# Side-chain replacements in a nanobody against a RusA-like endonuclease

The target is a Holliday junction resolvase RusA-like endonuclease from Alphaproteobacteria.

Target sequence: MTITLLGEPKSTSHIYHYHCKFGRPAGYMTAAGKALKEDYQWQARSQWSGPPLAGPLCVEVTLFFGTRRKADIDNFNKLWADALTGIAYEDDSQIERLTIVKGYDKARPRVEVALSPLVG

Starting nanobody and first reference, numbered sequentially: EVQLVESGGGLVQPGGSLRLSCAASGSSVSSYPNAWYRQAPGKGRELVAGIFTDGGTKYADSVKGRFTISRDNAKNTLYLQMNSLRPEDTAVYYCAFYIYDTSLRLLLAYWGQGTLVTVSS

Computed backbone of the complex, before any changes:
Amino acid sequence: MTITLLGEPKSTSHIYHYHCKFGRPAGYMTAAGKALKEDYQWQARSQWSGPPLAGPLCVEVTLFFGTRRKADIDNFNKLWADALTGIAYEDDSQIERLTIVKGYDKARPRVEVALSPLVG
Amino acid sequence: EVQLVESGGGLVQPGGSLRLSCAASGSSVSSYPNAWYRQAPGKGRELVAGIFTDGGTKYADSVKGRFTISRDNAKNTLYLQMNSLRPEDTAVYYCAFYIYDTSLRLLLAYWGQGTLVTVSS
């Protein structure tokens, strides 16, 4: 099953502030990050029918950036994974295999998330 | 072809109200999820409110309790009632239809040209 999330992919550091590594928690989501998560949830719920998938999952995510730039693609996964919680799956800990692919699409920057059960 | 035309924007004082309309043609407002987005100068476009085909709604936290999304299927029109307006609500407001083409596995977004809302004393 595949979900498309339109919009420029944003890194975890753009979405969250992590303060006080000095024994005090915790990240909090920026206003821009919260707005983008709400947008992603709206888009995902518009595409997803039926209940969240149960059990362990394989996920392939393709990050389509709107510009050709250097990006640490492992830093762009927190937002889509959080946004799909409660929609495509109940908990992102169900993701036991994750493949991250970098792409480019100036006209339609987006995140494409392909989900399937992990069998065996 | 889907065409969306927004209207109802304008200049309003803080605390005031406006009602935005989005007249749709080429598709029914009841057939697909519909949404209002806004874009303030120098900022990205953000979701304001959405309405699902089953009538369920979602609001951005920044507008909850002040804005109401609705649609009139007979007039094929999407509405956004905006109350208790604040200067930070100043933006160009866009309506959007999201159409998922299952045969192409492709999400398509259709947008209007936008209507400007300015909240200023």

All structures and binding outcomes here are computed, not measured.

## Threonine in place of Ser28

The binder's Ser28, in CDR1, makes no steady target contact. Would threonine here mature affinity?

Result: No, predicted affinity stays flat, and serine remains. Threonine also makes no steady contact, so its extra methyl group probably has nothing to meet.

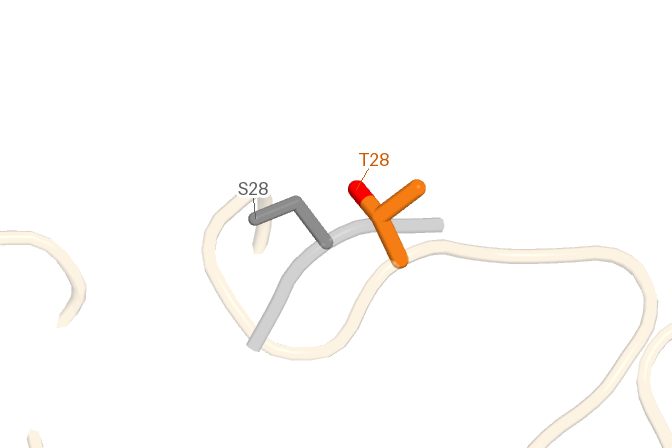
Threonine in place of Ser28, with no target residue near enough to draw; close-ups show old side chains gray, new ones orange and target residues blue. These views use one predicted model apiece and draw its polar contacts as dashes; the text goes by what most predictions agree on, which may be fewer bonds.

## Leucine in place of Tyr98

The binder's Tyr98, in CDR3, rests against the target's Gln43. Is leucine enhancing, neutral or detrimental?

Result: Strongly enhancing, by prediction; this mutant becomes the reference. Leu98 touches both Gln43 and Trp42 on the target, while the binder's Phe52 gains contact with target Ser46. A smaller, nonpolar side chain may seat better against the tryptophan.

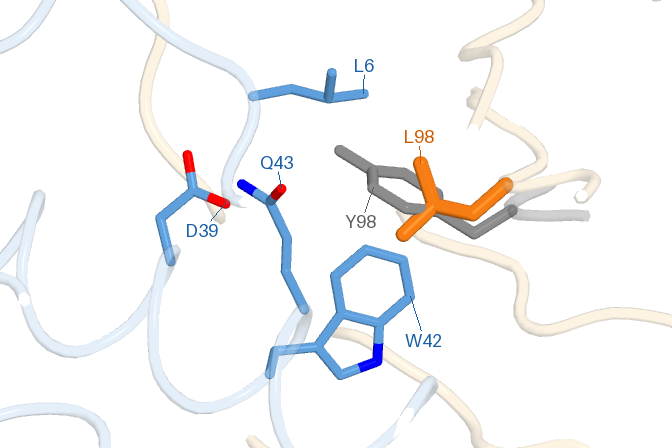
Leucine in place of Tyr98, with target Leu6, Asp39, Trp42 and Gln43.

## Asparagine in place of Ala35, isoleucine in place of Leu106

The binder's Ala35 (CDR1) lies against target Trp42, and its Leu106 (CDR3) grazes target Arg108. Does this mutant bind more tightly than the reference?

Result: No, far less tightly in the prediction, and both replacements are dropped. No reliable pose emerges. Asparagine may crowd the tryptophan, but neither replacement is tested alone.

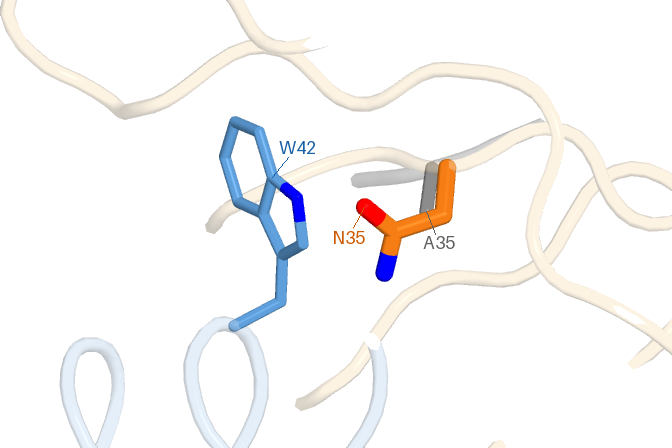
Asparagine in place of Ala35, with target Trp42.

## Tyrosine in place of Leu107

The binder's Leu107, in CDR3, contacts the target's Thr4, Leu6 and Gln47 and forms a backbone hydrogen bond with target Arg108. Is tyrosine a downgrade?

Result: Yes, a large predicted downgrade, so leucine stays. The binder cannot be placed with confidence, leaving no contacts to explain the loss.

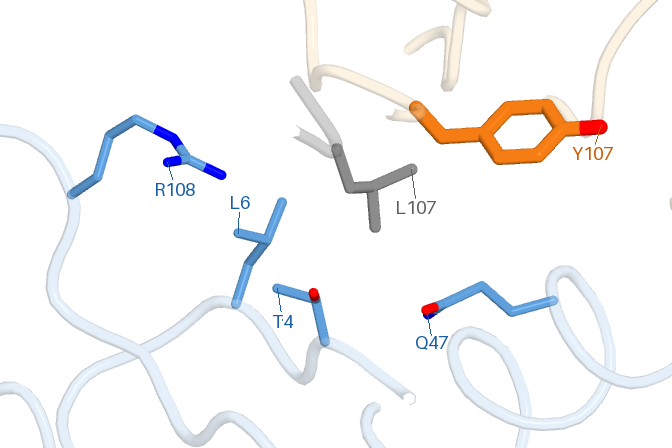
Tyrosine in place of Leu107, laid onto the earlier design's pose, with target Thr4, Leu6, Gln47 and Arg108.

## Methionine in place of Ala109

The binder's Ala109, in CDR3, only brushes target Leu6. Does the methionine mutant gain or lose affinity?

Result: It gains greatly in predicted affinity and becomes the reference. Met109 reaches the target's Leu6, Trp42 and Gln43. Its long, flexible, nonpolar side chain probably fills space that alanine leaves empty.

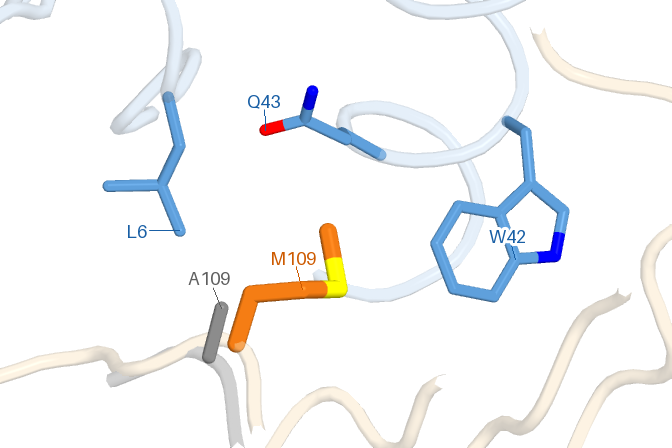
Methionine in place of Ala109, with target Leu6, Trp42 and Gln43.

## Tyrosine in place of Leu107, alongside Met109

With Met109 present, the binder's Leu107 touches target Thr4 and Gln47 and keeps its backbone hydrogen bond to target Arg108. What is the verdict on tyrosine now?

Result: Strongly detrimental to predicted binding; leucine stays. The binder adopts a different pose, with Tyr107 against the target's Gln41, Gly86 and Ile87 and a backbone-to-backbone hydrogen bond to Gly86. The shift suggests that tyrosine suits the original site poorly.

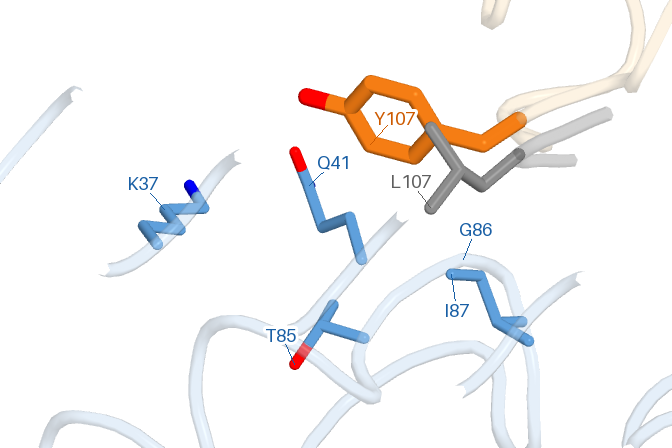
Tyrosine in place of Leu107, the old binder laid onto the new pose, with target Lys37, Gln41, Thr85, Gly86 and Ile87.

## Asparagine in place of Gly50, leucine in place of Ile51

Both binder residues sit in CDR2, just within reach of target Trp42. Would this pair mature affinity?

Result: No, it sharply erodes predicted affinity and is discarded. There is no dependable pose. Asparagine may be too large or polar beside the tryptophan, though the leucine could also contribute.

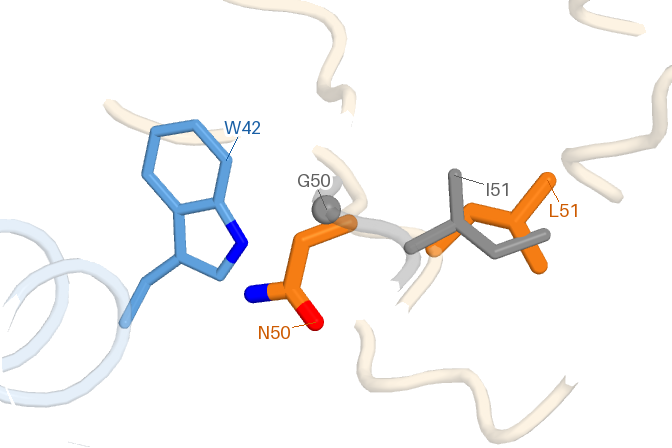
Asparagine in place of Gly50 and leucine in place of Ile51, with target Trp42.

## Leucine in place of Phe52

The binder's Phe52, in CDR2, lies across the target's Trp42, Arg45 and Ser46. Does leucine enhance affinity, leave it alone or harm it?

Result: It harms predicted affinity, so phenylalanine stays. Leu52 keeps only the Ser46 contact. A broad aromatic ring can meet both tryptophan and arginine, whereas leucine apparently falls short.

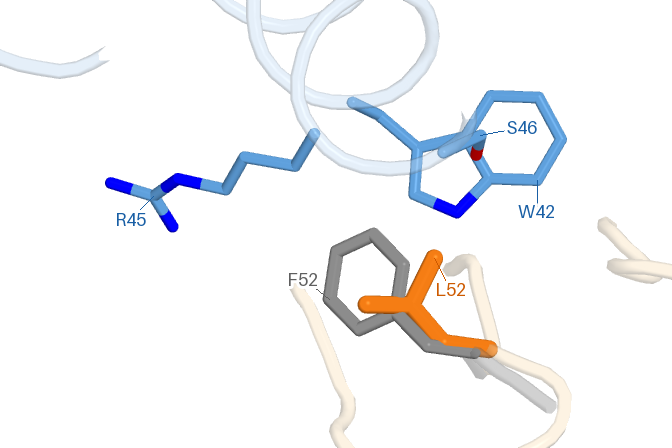
Leucine in place of Phe52, with target Trp42, Arg45 and Ser46.

## Leucine in place of Pro33, tyrosine in place of Phe52

The binder's Pro33 (CDR1) and Phe52 both touch target Trp42 and Ser46, with Phe52 also reaching target Arg45. Is this mutant a tighter binder than the reference?

Result: No, it is predicted to be much weaker and is set aside. No trustworthy pose is found. Both side chains grow and may overfill their shared surface, but their effects cannot be separated.

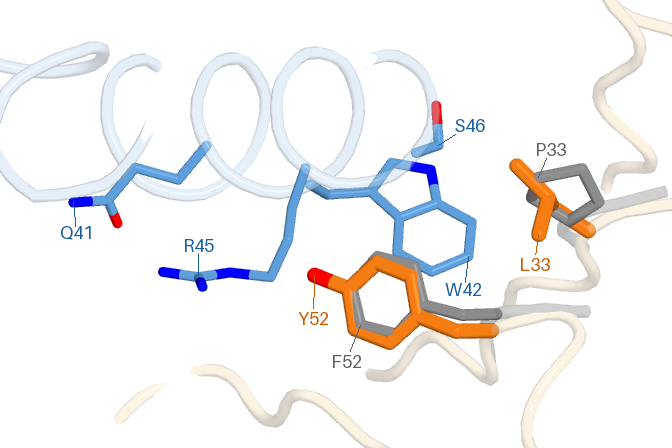
Tyrosine in place of Phe52 and leucine in place of Pro33, with target Gln41, Trp42, Arg45 and Ser46.

## Histidine in place of Tyr32, phenylalanine in place of Lys58

The binder's Tyr32 (CDR1) has no lasting target contact. Its Lys58 (CDR2) touches target Glu38 and Trp42 and hydrogen-bonds to target Gln41. Should this mutant count as a downgrade?

Result: No, it is a predicted upgrade and the new reference. His32 makes no steady contact, while Phe58 rests on all three target residues without the hydrogen bond. Aromatic packing may outweigh that lost bond, although neither replacement is tested separately.

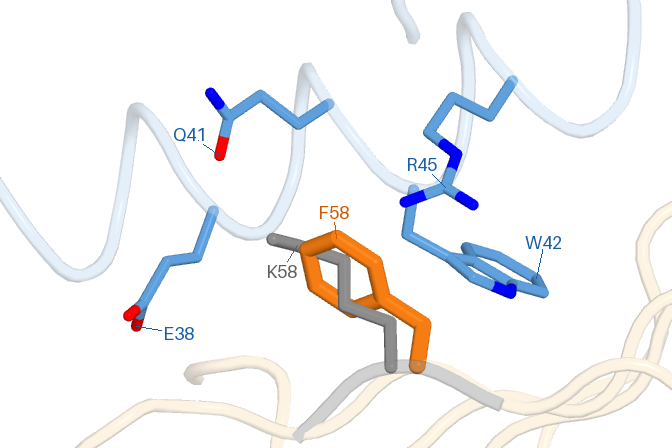
Phenylalanine in place of Lys58, with target Glu38, Gln41, Trp42 and Arg45.

## Glutamate in place of Leu98

In this reference, the binder's Leu98 sits against target Trp42. Does glutamate bring a gain or a loss of affinity?

Result: A large predicted loss, so leucine remains. The model settles on no convincing pose. Burying a charge against the tryptophan would probably cost favorable interactions with water.

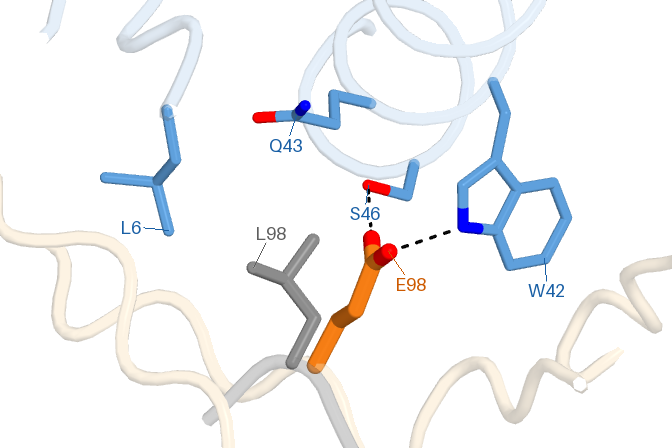
Glutamate in place of Leu98, with target Leu6, Trp42, Gln43 and Ser46.

## Glutamate in place of Gly50

The binder's Gly50 makes only glancing contact with target Trp42. What is the verdict on glutamate?

Result: Severely detrimental in the prediction; glycine stays. The pose is uncertain, but a long, charged side chain plausibly finds neither room nor a partner beside the tryptophan.

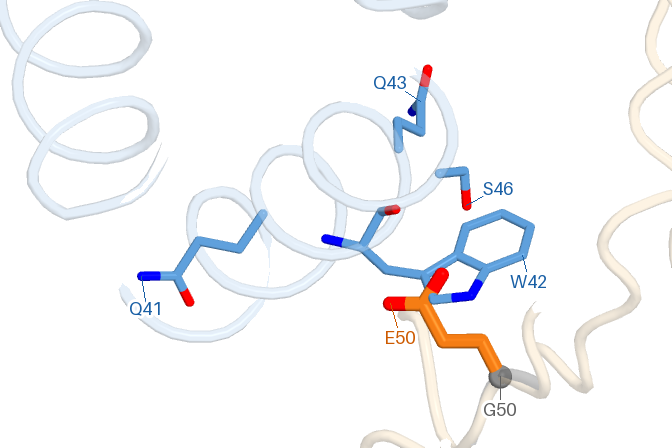
Glutamate in place of Gly50, laid onto the earlier design's pose, with target Gln41, Trp42, Gln43 and Ser46.

## Threonine in place of Leu98

The binder's Leu98 still rests on target Trp42. Would threonine be an affinity-maturing replacement?

Result: No, predicted affinity erodes badly, and leucine is kept. Thr98 hardly reaches Trp42, and the binder's Met109 loses that contact too, although its Leu107 regains target Leu6. Threonine seems too short and polar to sustain the cluster.

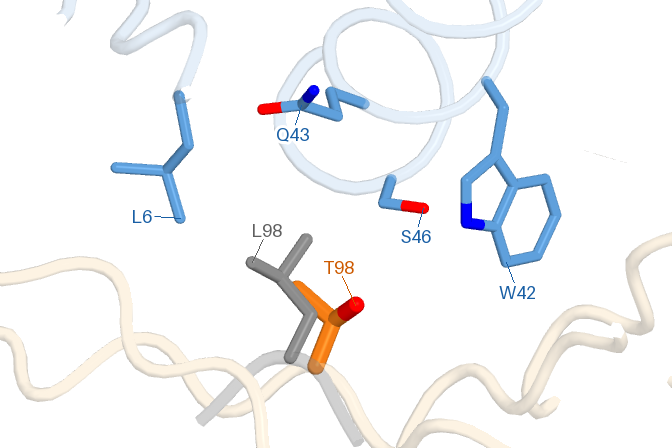
Threonine in place of Leu98, with target Leu6, Trp42, Gln43 and Ser46.

## Phenylalanine in place of Leu107

The binder's Leu107 contacts target Thr4 and Gln47, with a backbone hydrogen bond to target Arg108. Is phenylalanine enhancing, neutral or detrimental?

Result: Neutral, by prediction, and the reference stands. Phe107 retains only Gln47, and the binder's Leu106 loses its contact with target Arg108; the contacts do not explain why this costs so little. Since a ring is tolerated, tyrosine's trouble may be its hydroxyl.

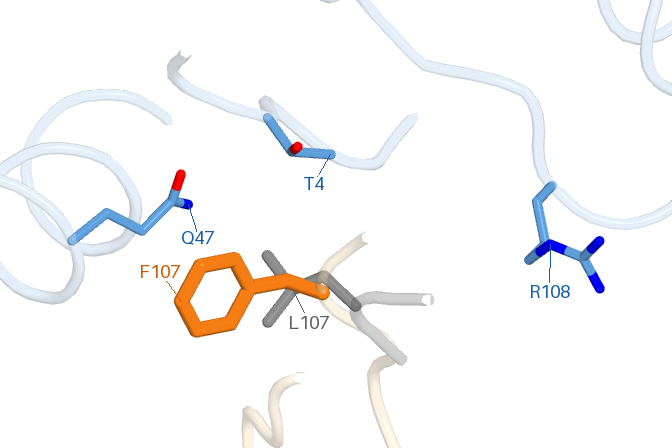
Phenylalanine in place of Leu107, with target Thr4, Gln47 and Arg108.

## Alanine in place of Gly50

The binder's Gly50 skims target Trp42. Does the alanine mutant bind more tightly than the reference?

Result: No, about as tightly by prediction, so glycine remains. Ala50 presses against Trp42. The binder's Tyr37 gains packing and a hydrogen bond with that tryptophan, and its Leu47 reaches target Glu38, but its Pro33 loses Trp42. A methyl group seems to fit, with gains and losses balancing.

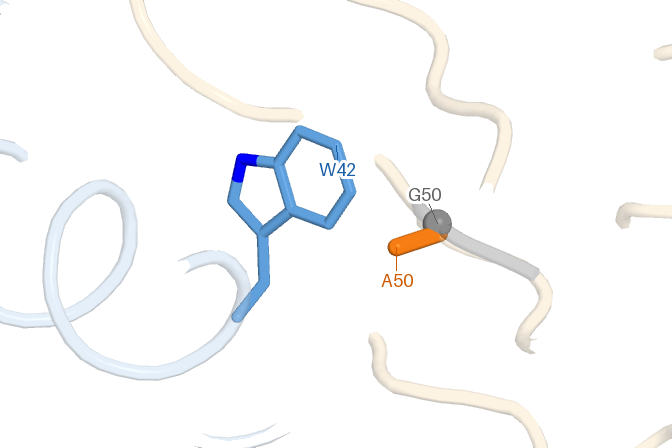
Alanine in place of Gly50, with target Trp42.

## Glycine in place of Pro33, tyrosine in place of Leu106

The binder's Pro33 touches target Trp42 and Ser46, and its Leu106 now rests on target Arg108. Is this mutant a downgrade?

Result: Yes, a steep predicted downgrade, and neither replacement is kept. Tyr106 maintains the arginine contact, while Gly33 scarcely meets Trp42. Losing proline's surface and rigidity is a plausible cause, but tyrosine cannot be cleared.

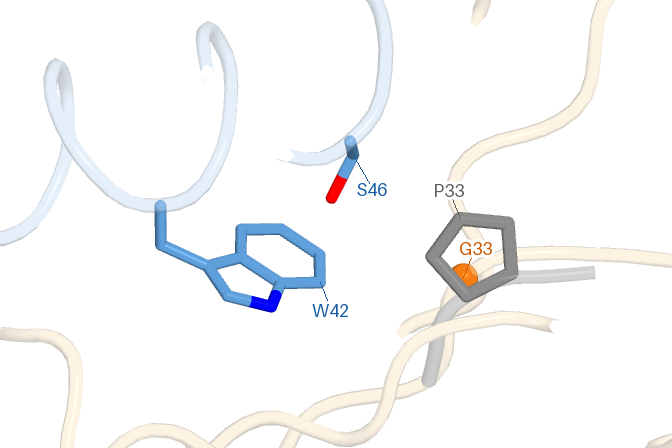
Glycine in place of Pro33, with target Trp42 and Ser46.

## What this target wants from a binder

The best design carries His32, Phe58, Leu98 and Met109. It is predicted to bind far better than the starting nanobody, with a confidently modelled interface.

Final sequence: EVQLVESGGGLVQPGGSLRLSCAASGSSVSSHPNAWYRQAPGKGRELVAGIFTDGGTFYADSVKGRFTISRDNAKNTLYLQMNSLRPEDTAVYYCAFLIYDTSLRLLLMYWGQGTLVTVSS

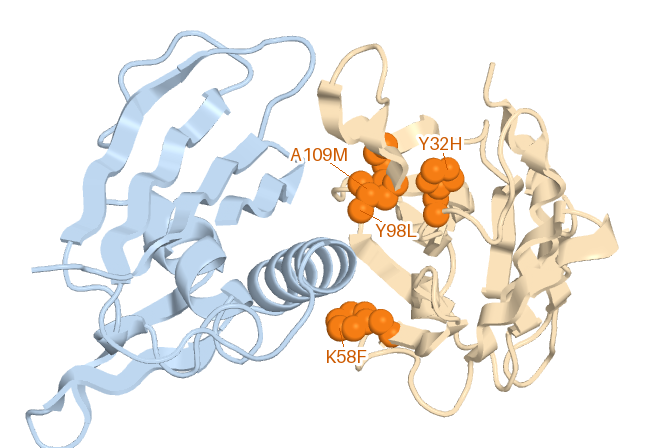
The final complex, target pale blue and binder pale orange, with side chains that differ from the start as orange spheres.

The predictions favor enclosing the target's helical Trp42 with nonpolar side chains of suitable size: the binder's Pro33, Ala35, Leu47, Phe52, Phe58, Leu98 and Met109. The clearest gains come from leucine at 98 and methionine at 109, which also reaches the target's strand at Leu6. Phenylalanine beats leucine at 52, while its benefit at 58 is seen only together with His32. Position 50 accepts glycine or alanine, and 107 leucine or phenylalanine.

Around this core, the binder's Tyr37 hydrogen-bonds to target Asp39, its Asp61 forms a salt bridge with target Lys34, and its leucines at 106 to 108 meet target Arg108. The framework contacts go untested.

The predictions disfavor glutamate at binder positions 50 and 98, threonine or tyrosine at 98, and tyrosine at 107. Replacing Pro33 or Ala35 also looks risky, though that evidence comes only from paired replacements.